Biochemist: The target is DmxR17, from Sordariomycetes: MASNRPTQDEVLDCQAAFFTWCQSHDSKDWDSLRTCIAPTLRMNYEHMKNQLIELPSEEYAKTAHMNHLDVATQHLVGGIAKWAKTEDEITATFQIRVAKLKYTDNSCTEVKAKANAYGICTVPYRKIDGEWKVAGLKPQMLWVDGNPEVFFGDVKKMSEDMNA

The starting minibinder is: GSKLSDESKRALLAFILFLVQYYGGDDSKEEKIADEIDISEIEDVSDFYEKFRKVLKKNGVSQSVIDKIDYQILSWLTQ

Backbone model:
Amino acid sequence: MASNRPTQDEVLDCQAAFFTWCQSHDSKDWDSLRTCIAPTLRMNYEHMKNQLIELPSEEYAKTAHMNHLDVATQHLVGGIAKWAKTEDEITATFQIRVAKLKYTDNSCTEVKAKANAYGICTVPYRKIDGEWKVAGLKPQMLWVDGNPEVFFGDVKKMSEDMNA
Amino acid sequence: GSKLSDESKRALLAFILFLVQYYGGDDSKEEKIADEIDISEIEDVSDFYEKFRKVLKKNGVSQSVIDKIDYQILSWLTQ
Repeated sequence: MASNRPTQDEVLDCQAAFFTWCQSHDSKDWDSLRTCIAPTLRMNYEHMKNQLIELPSEEYAKTAHMNHLDVATQHLVGGIAKWAKTEDEITATFQIRVAKLKYTDNSCTEVKAKANAYGICTVPYRKIDGEWKVAGLKPQMLWVDGNPEVFFGDVKKMSEDMNA
Repeated sequence: GSKLSDESKRALLAFILFLVQYYGGDDSKEEKIADEIDISEIEDVSDFYEKFRKVLKKNGVSQSVIDKIDYQILSWLTQ
């Protein structure tokens, strides 16, 4: 009995998984992040003029941790999404805004730069051991407002962080 | 969106060159790559990444290294 639309319970479960994804980044809780993502993530960057990448969830979590050492974020997800279901996958497409603060160092006390990203995101979900997990991300960045330095590393800082 | 200032363009270029060395292990290409990127022609972050990838390929940076650099940059943008 295939359906092209998930059930209401499936929608609620997927929304909870993505809320945990957002909250884990925004609160820097990387153990929580590991609970809501599938073992392998499909990162589809085609709308950012790049290719699809598949990577292990642990690599994703470690990169997220590194990227948030001197950055604070807030991921605000639009309440309305377009939902679809295929044989093995649920997808949602929704609007997202991400506010970011970049700090002078990892103490996150003095703000160096700010920016907001405005976009659309498509998220695939897969059922892993009875639970719906975030299985990737297909971001479409529409525009950025503020200081774009927030969105890339500082060479000196990154050298120290990668060697730690 | 905001245009990239000259300071931000130089910071972004320095960051990319660091990643080329970090993932590629060969810093002899970095000066050629830096010389071939005219930061005055870059309008925004997306335009920079498109031009950057072309210059890396032209200078013999392997696709596996380019993919690692791309992911690091894209993850910064999207996490």

Structural biologist: All the structures and outcomes here are model predictions, untested by experiment.

Biochemist: The first mutant has valine in place of Tyr71, asparagine in place of Leu74 and phenylalanine in place of Gln79. On the target, Tyr71 touches Ile53, Leu55 and Thr63; Leu74 touches Tyr45, Met48 and Asn50; and Gln79, the binder's tip, hydrogen-bonds to Asn67. How does it look for binding?

Structural biologist: Promising: predicted binding improves, making this the reference, our best so far. The pose shifts, and Phe79 settles among the target's strand residues, including Ile96, Val98 and Met141. Val71 reaches the target's Met43 and Tyr60, while Asn74 loses Asn50. Burying the ring plausibly helps, but the substitutions share the credit.

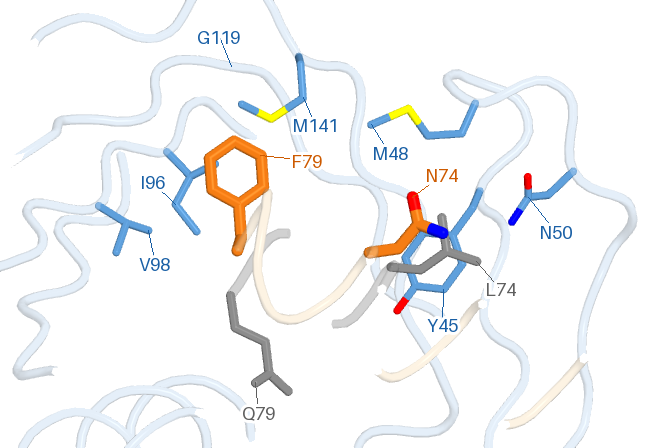
Phenylalanine replacing Gln79 and asparagine replacing Leu74 near the target's Tyr45, Met48 and Val98, with old side chains gray, new ones orange and target residues blue. In every panel, a dashed line is a polar contact in that particular model; only those that persist from model to model count as bonds in the text.

Biochemist: Gln72, in binder helix 4, touches the target's Thr63 and hydrogen-bonds to Asn67. With histidine in its place, which binds more tightly, mutant or reference?

Structural biologist: Neither; the predictions look equivalent, so the reference stays. Histidine adds contact with the target's Met66 but loses the side-chain bond to Asn67, perhaps an even trade.

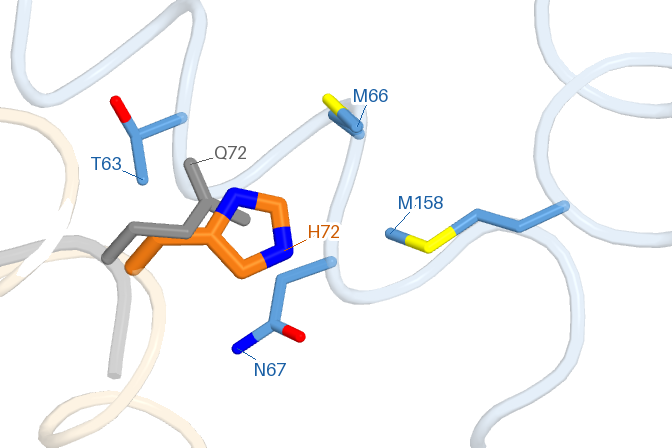
Histidine replacing Gln72 beside the target's Thr63, Met66 and Asn67.

Biochemist: Should leucine in place of Phe79, in that strand-lined pocket, be avoided?

Structural biologist: Yes, predicted binding drops, and no reliable pose emerges. Leucine is hydrophobic too, but probably fills the space less well than a broad ring.

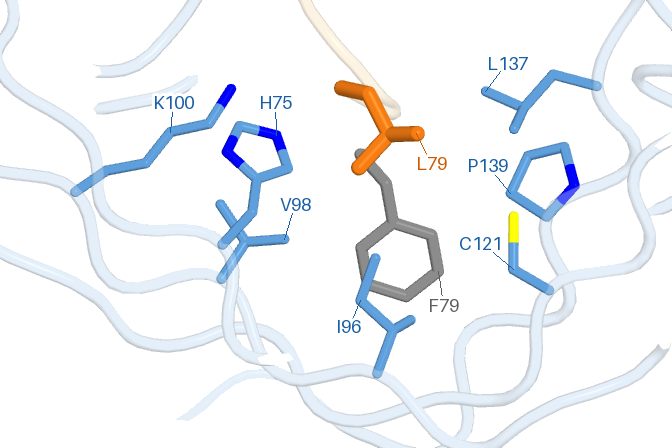
Leucine replacing Phe79 near the target's Ile96, Val98 and Pro139.

Biochemist: How does valine in place of the same pocket-bound Phe79 look?

Structural biologist: Very poor; computed binding deteriorates sharply, with no dependable placement. A still smaller side chain would presumably leave more of the pocket empty.

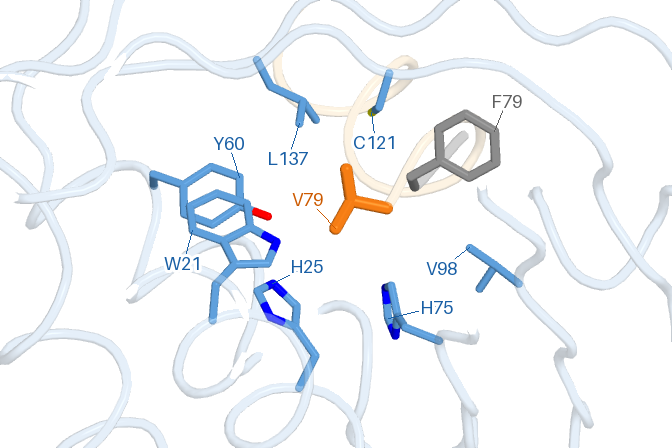
Valine replacing Phe79 near the target's Trp21, Tyr60 and Val98.

Biochemist: Trp76, in helix 4, lies against the target's Asn67 and Phe151 and hydrogen-bonds to the latter's backbone. Which binds more tightly, the reference or a mutant with isoleucine in its place?

Structural biologist: The mutant is predicted to, and becomes the reference. Isoleucine gives up that bond but adds the target's Phe152 and keeps a backbone bond to Lys100. A compact hydrophobic group may fit these rings more comfortably.

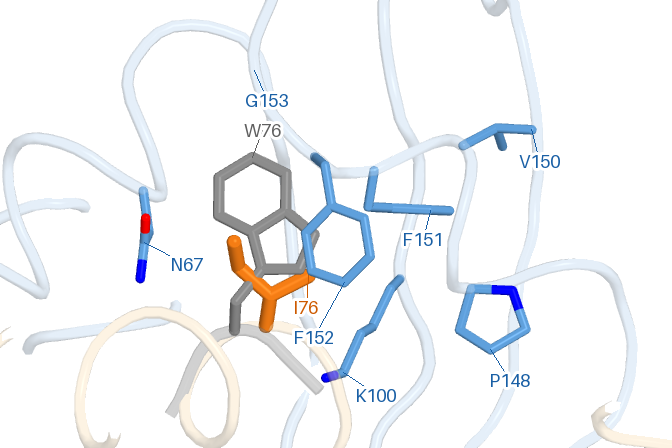
Isoleucine replacing Trp76 near the target's Asn67, Phe151 and Phe152.

Biochemist: Take leucine in place of Phe18, histidine in place of Arg53 and lysine in place of Thr78. On the target, Phe18 touches the helix around Met158, Arg53 hydrogen-bonds to Met48 and Asn50, and Thr78 touches Pro139 and Met141. Should this be avoided?

Structural biologist: Yes, modelled binding falls steeply, and the pose is uncertain. Lysine may be unwelcome beside hydrophobic residues and the target's Lys100, but any of the three could be responsible.

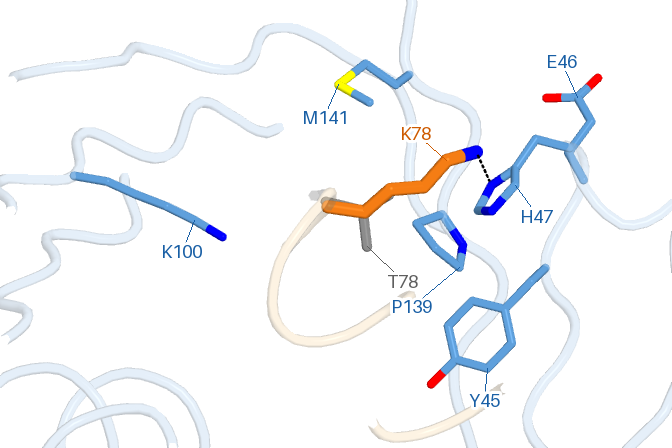
Lysine replacing Thr78 near the target's Lys100, Pro139 and Met141.

Biochemist: How does aspartate look in place of Phe79, whose ring rests on the target's Ile96, Val98 and Cys121?

Structural biologist: Poor; predicted binding deteriorates. Aspartate leaves those residues and hydrogen-bonds to the target's Tyr45 and Tyr60. Those bonds probably cannot repay the lost packing and the burial of a charge.

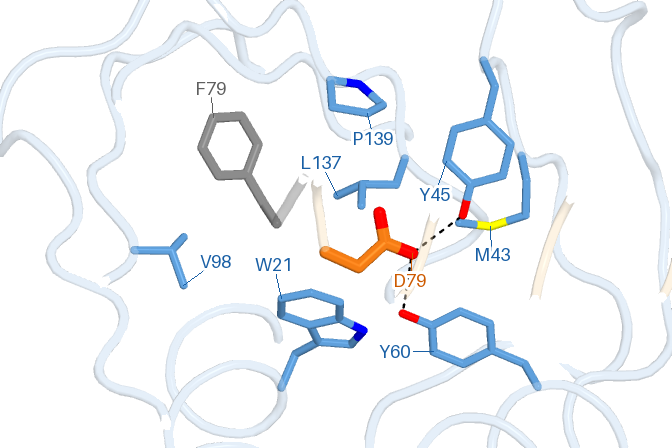
Aspartate replacing Phe79 near the target's Trp21, Tyr45 and Tyr60.

Biochemist: Now threonine in place of Tyr23, glutamate in place of Leu77 and leucine in place of the pocket's Phe79. Tyr23 grazes the target's Thr63 and Met66, and Leu77 meets its Pro148 and Phe152. Does mutant or reference bind more tightly?

Structural biologist: The reference, by a wide predicted margin; the mutant cannot be placed reliably. Leucine at 79 was already unfavorable alone, and a charge on a hydrophobic patch may compound that.

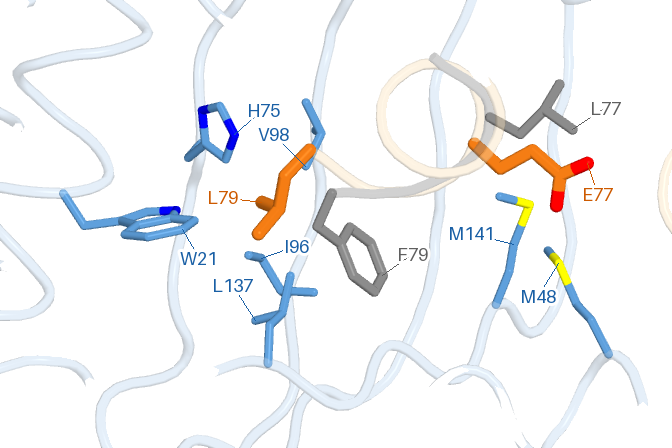
Leucine replacing Phe79 and glutamate replacing Leu77 near the target's Met48, Val98 and Met141.

Biochemist: Should we avoid leucine in place of Tyr22, threonine in place of Val71 and methionine in place of Phe79? Besides the pocket contacts, Tyr22 touches the target's Met162, and Val71 its Ile53, Leu55 and Tyr60.

Structural biologist: Yes, expected binding drops heavily, without a trustworthy pose. Losing the ring at 79 is a likely contributor, though methionine's own effect isn't isolated.

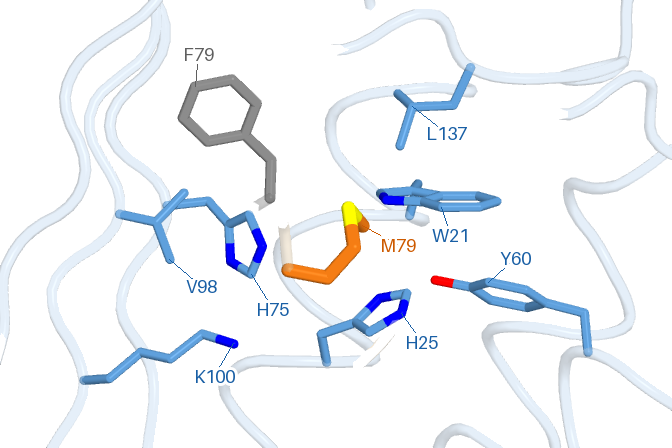
Methionine replacing Phe79 near the target's Trp21, Val98 and Leu137.

Biochemist: Ser8, in binder helix 1, only brushes the target's Glu149. How does glycine look in its place?

Structural biologist: Promising: computed binding improves, and this becomes the reference. Glycine skims the target's Glu149 and Phe152, while the binder's Phe18 gains contact with Met66 and its Arg53 loses hydrogen bonds. These contacts don't clearly explain the gain.

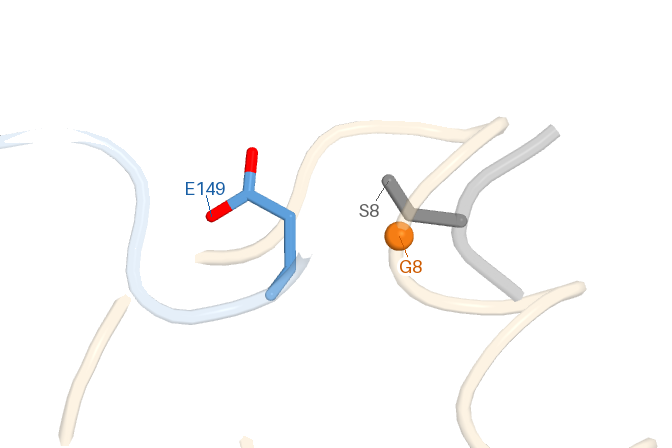
Glycine replacing Ser8 beside the target's Glu149.

Biochemist: Consider tyrosine in place of Phe15, tyrosine in place of Gln63 and aspartate in place of Ile73. Phe15 rests on the target's Phe152, Gly153 and Met158, Gln63 has no steady partner, and Ile73 grazes Phe152. Which binds more tightly, this or the reference?

Structural biologist: The reference is predicted to bind far better, and the mutant's pose is unresolved. New polar groups near the target's Phe152 could be costly, but the causes can't be separated.

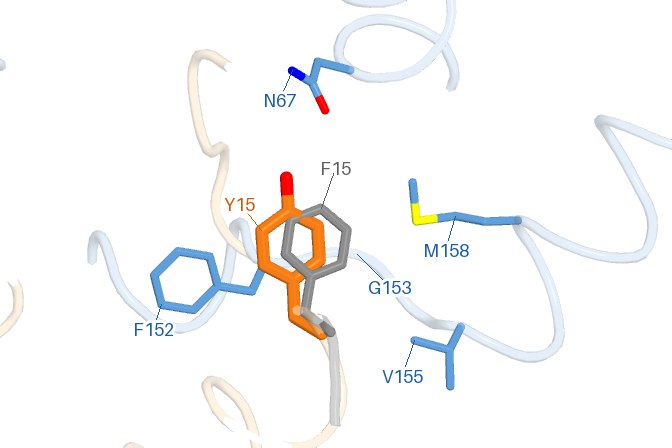
Tyrosine replacing Phe15, overlaid on the earlier pose, near the target's Phe152, Gly153 and Met158.

Biochemist: Should tryptophan in place of Val71, against the target's Ile53, Leu55 and Tyr60, be avoided?

Structural biologist: Yes, predicted binding drops sharply. Tryptophan reaches the target's Met43 and Tyr45 and hydrogen-bonds to Thr63, but loses Ile53, and the binder's Asn74 loses its bond to the target's His47. The bulk may unsettle helix 4 despite the added contacts.

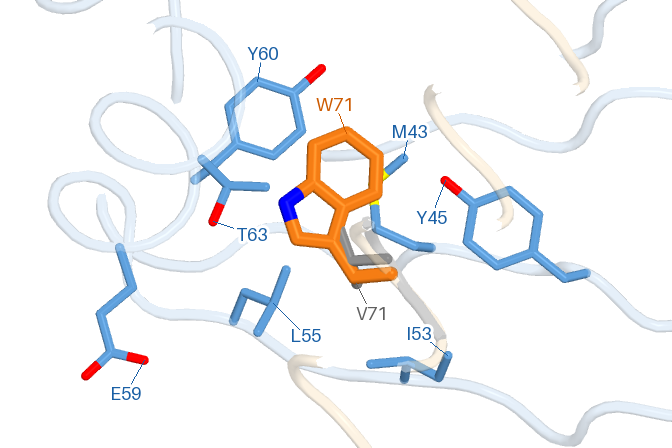
Tryptophan replacing Val71 among the target's Tyr45, Leu55, Tyr60 and Thr63.

Biochemist: How does serine look in place of Gly1, which has no lasting target contact?

Structural biologist: Unremarkable, with modelled binding about unchanged, so the reference stands. Serine finds no steady partner either, which probably explains it.

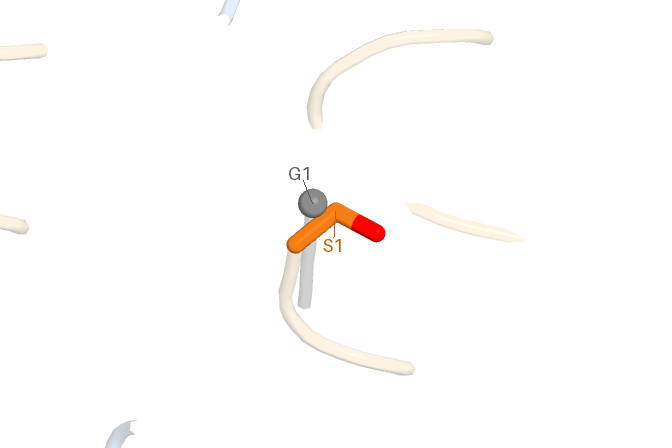
Serine replacing Gly1, with no target residue close enough to show.

Biochemist: Ser46, in binder helix 3, touches the target's Met48. Does a mutant with alanine in its place bind more tightly, or does the reference?

Structural biologist: Neither; they look equivalent in the predictions, and the reference stays. Alanine touches the target's Met48 and Lys49, suggesting the hydroxyl is dispensable.

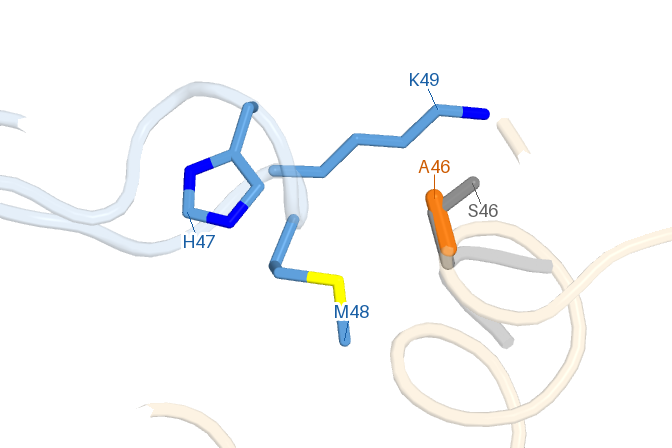
Alanine replacing Ser46 beside the target's Met48 and Lys49.

Biochemist: Should we avoid combining serine in place of Gly1, leucine in place of Ser2 and leucine in place of Phe15? Gly1 is free, Ser2 grazes the target's Val144, and Phe15 touches its Phe152, Gly153 and Met158.

Structural biologist: No, it boosts predicted binding and becomes the reference. Leu2 meets the target's Pro148, Leu15 retains Phe152, and the backbone at binder Ser5 and Gly8 hydrogen-bonds to the target's Glu149. Helix 1 may sit more snugly. Ser1 was neutral alone, pointing toward one or both leucines.

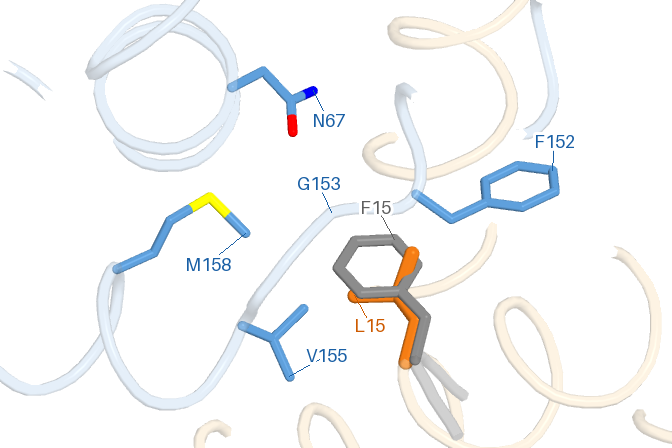
Leucine replacing Phe15 near the target's Phe152, Gly153 and Met158.

Biochemist: Gln72 still touches the target's Thr63 and hydrogen-bonds to Asn67. How does histidine in its place look on this reference?

Structural biologist: Unremarkable: computed binding is about the same, so it isn't kept. Histidine preserves the bonds to the target's Asn67 and adds Met66; apparently either polar residue serves.

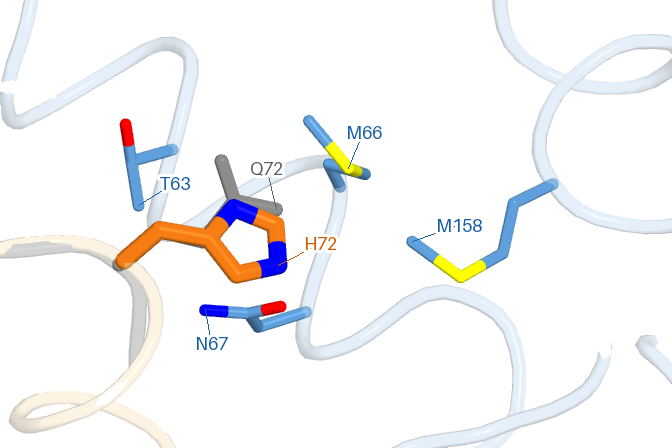
Histidine replacing Gln72 near the target's Thr63, Met66 and Asn67.

Biochemist: Now pair histidine in place of Gln72 with arginine in place of Ala11, leucine in place of Tyr49 and leucine in place of Lys68. On the target, Ala11 touches Phe152, Tyr49 touches Met48, and Lys68 forms a salt bridge with Glu59. Does mutant or reference bind more tightly?

Structural biologist: The mutant, by prediction, and it becomes the reference. Arg11 lies along the target's Val150 and Phe152 and hydrogen-bonds to Gly153's backbone, despite the like charge of nearby Lys112. Both leucines make only glancing contact, and the salt bridge goes. His72 was neutral alone, so the gain probably involves the others.

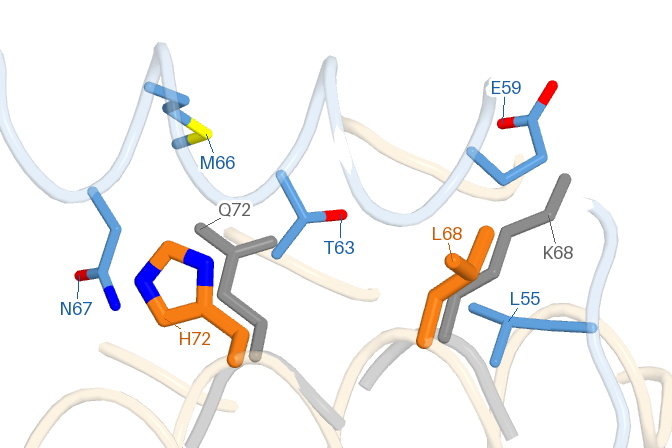
Histidine replacing Gln72 and leucine replacing Lys68 near the target's Glu59, Thr63 and Asn67.

Biochemist: Should we avoid lysine in place of Leu2, glutamine in place of Arg11 and proline in place of Leu49? Leu2 touches the target's Pro148, Arg11 spans its Val150, Phe152 and Gly153, and Leu49 brushes its Met48.

Structural biologist: Yes, predicted binding drops. Lys2 still meets the target's Pro148, but Gln11 keeps only Phe152. Proline may distort helix 3, where the binder's Arg53 loses its hold on the target's loop. No single cause is isolated.

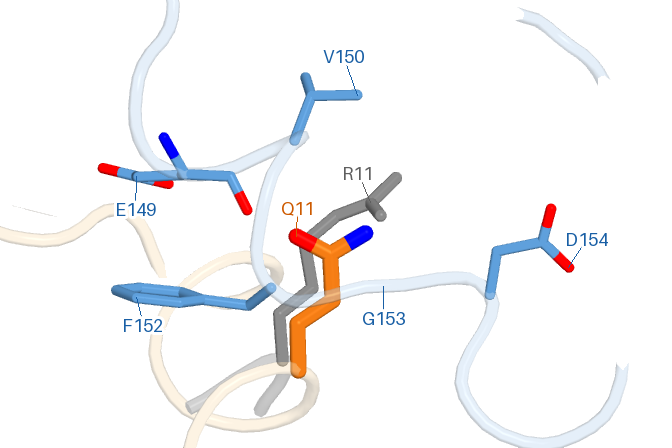
Glutamine replacing Arg11 near the target's Val150, Phe152 and Gly153.

Biochemist: Which design is best overall?

Structural biologist: The mutant that introduced Arg11, Leu49, Leu68 and His72, predicted to bind far better than the start: SLKLSDEGKRRLLALILFLVQYYGGDDSKEEKIADEIDISEIEDVSDFLEKFRKVLKKNGVSQSVIDLIDVHINSILTF

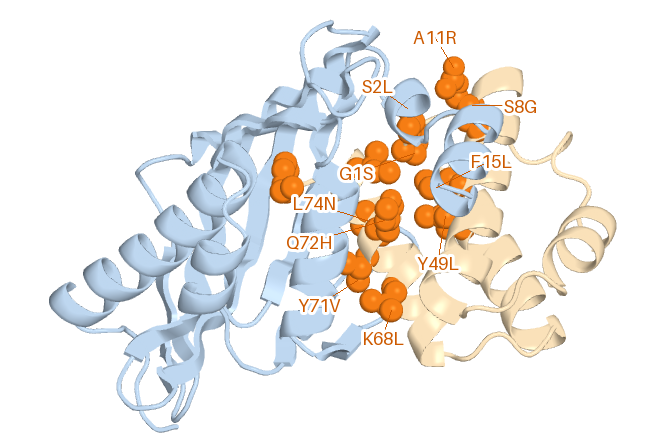
The whole final complex, target pale blue and binder pale orange, with side chains that differ from the start as orange spheres.

Biochemist: What does this target want from a binder?

Structural biologist: The predictions favor phenylalanine at binder position 79, filling the pocket around the target's Ile96, Val98 and Met141. They favor compact hydrophobic residues at 71, against the target's Ile53, Leu55 and Tyr60, and at 76, against its Phe151 and Phe152. Glutamine or histidine at 72 suits the target's Asn67. Helix 1 does well along the target's Glu149 to Gly153 with glycine at 8, and with arginine at 11 and leucine at 15, though those two arrived in combinations. The predictions argue against smaller aliphatic residues or aspartate at 79, tryptophan at 71 and, less certainly, charges at 73, 77 or 78 and proline at 49.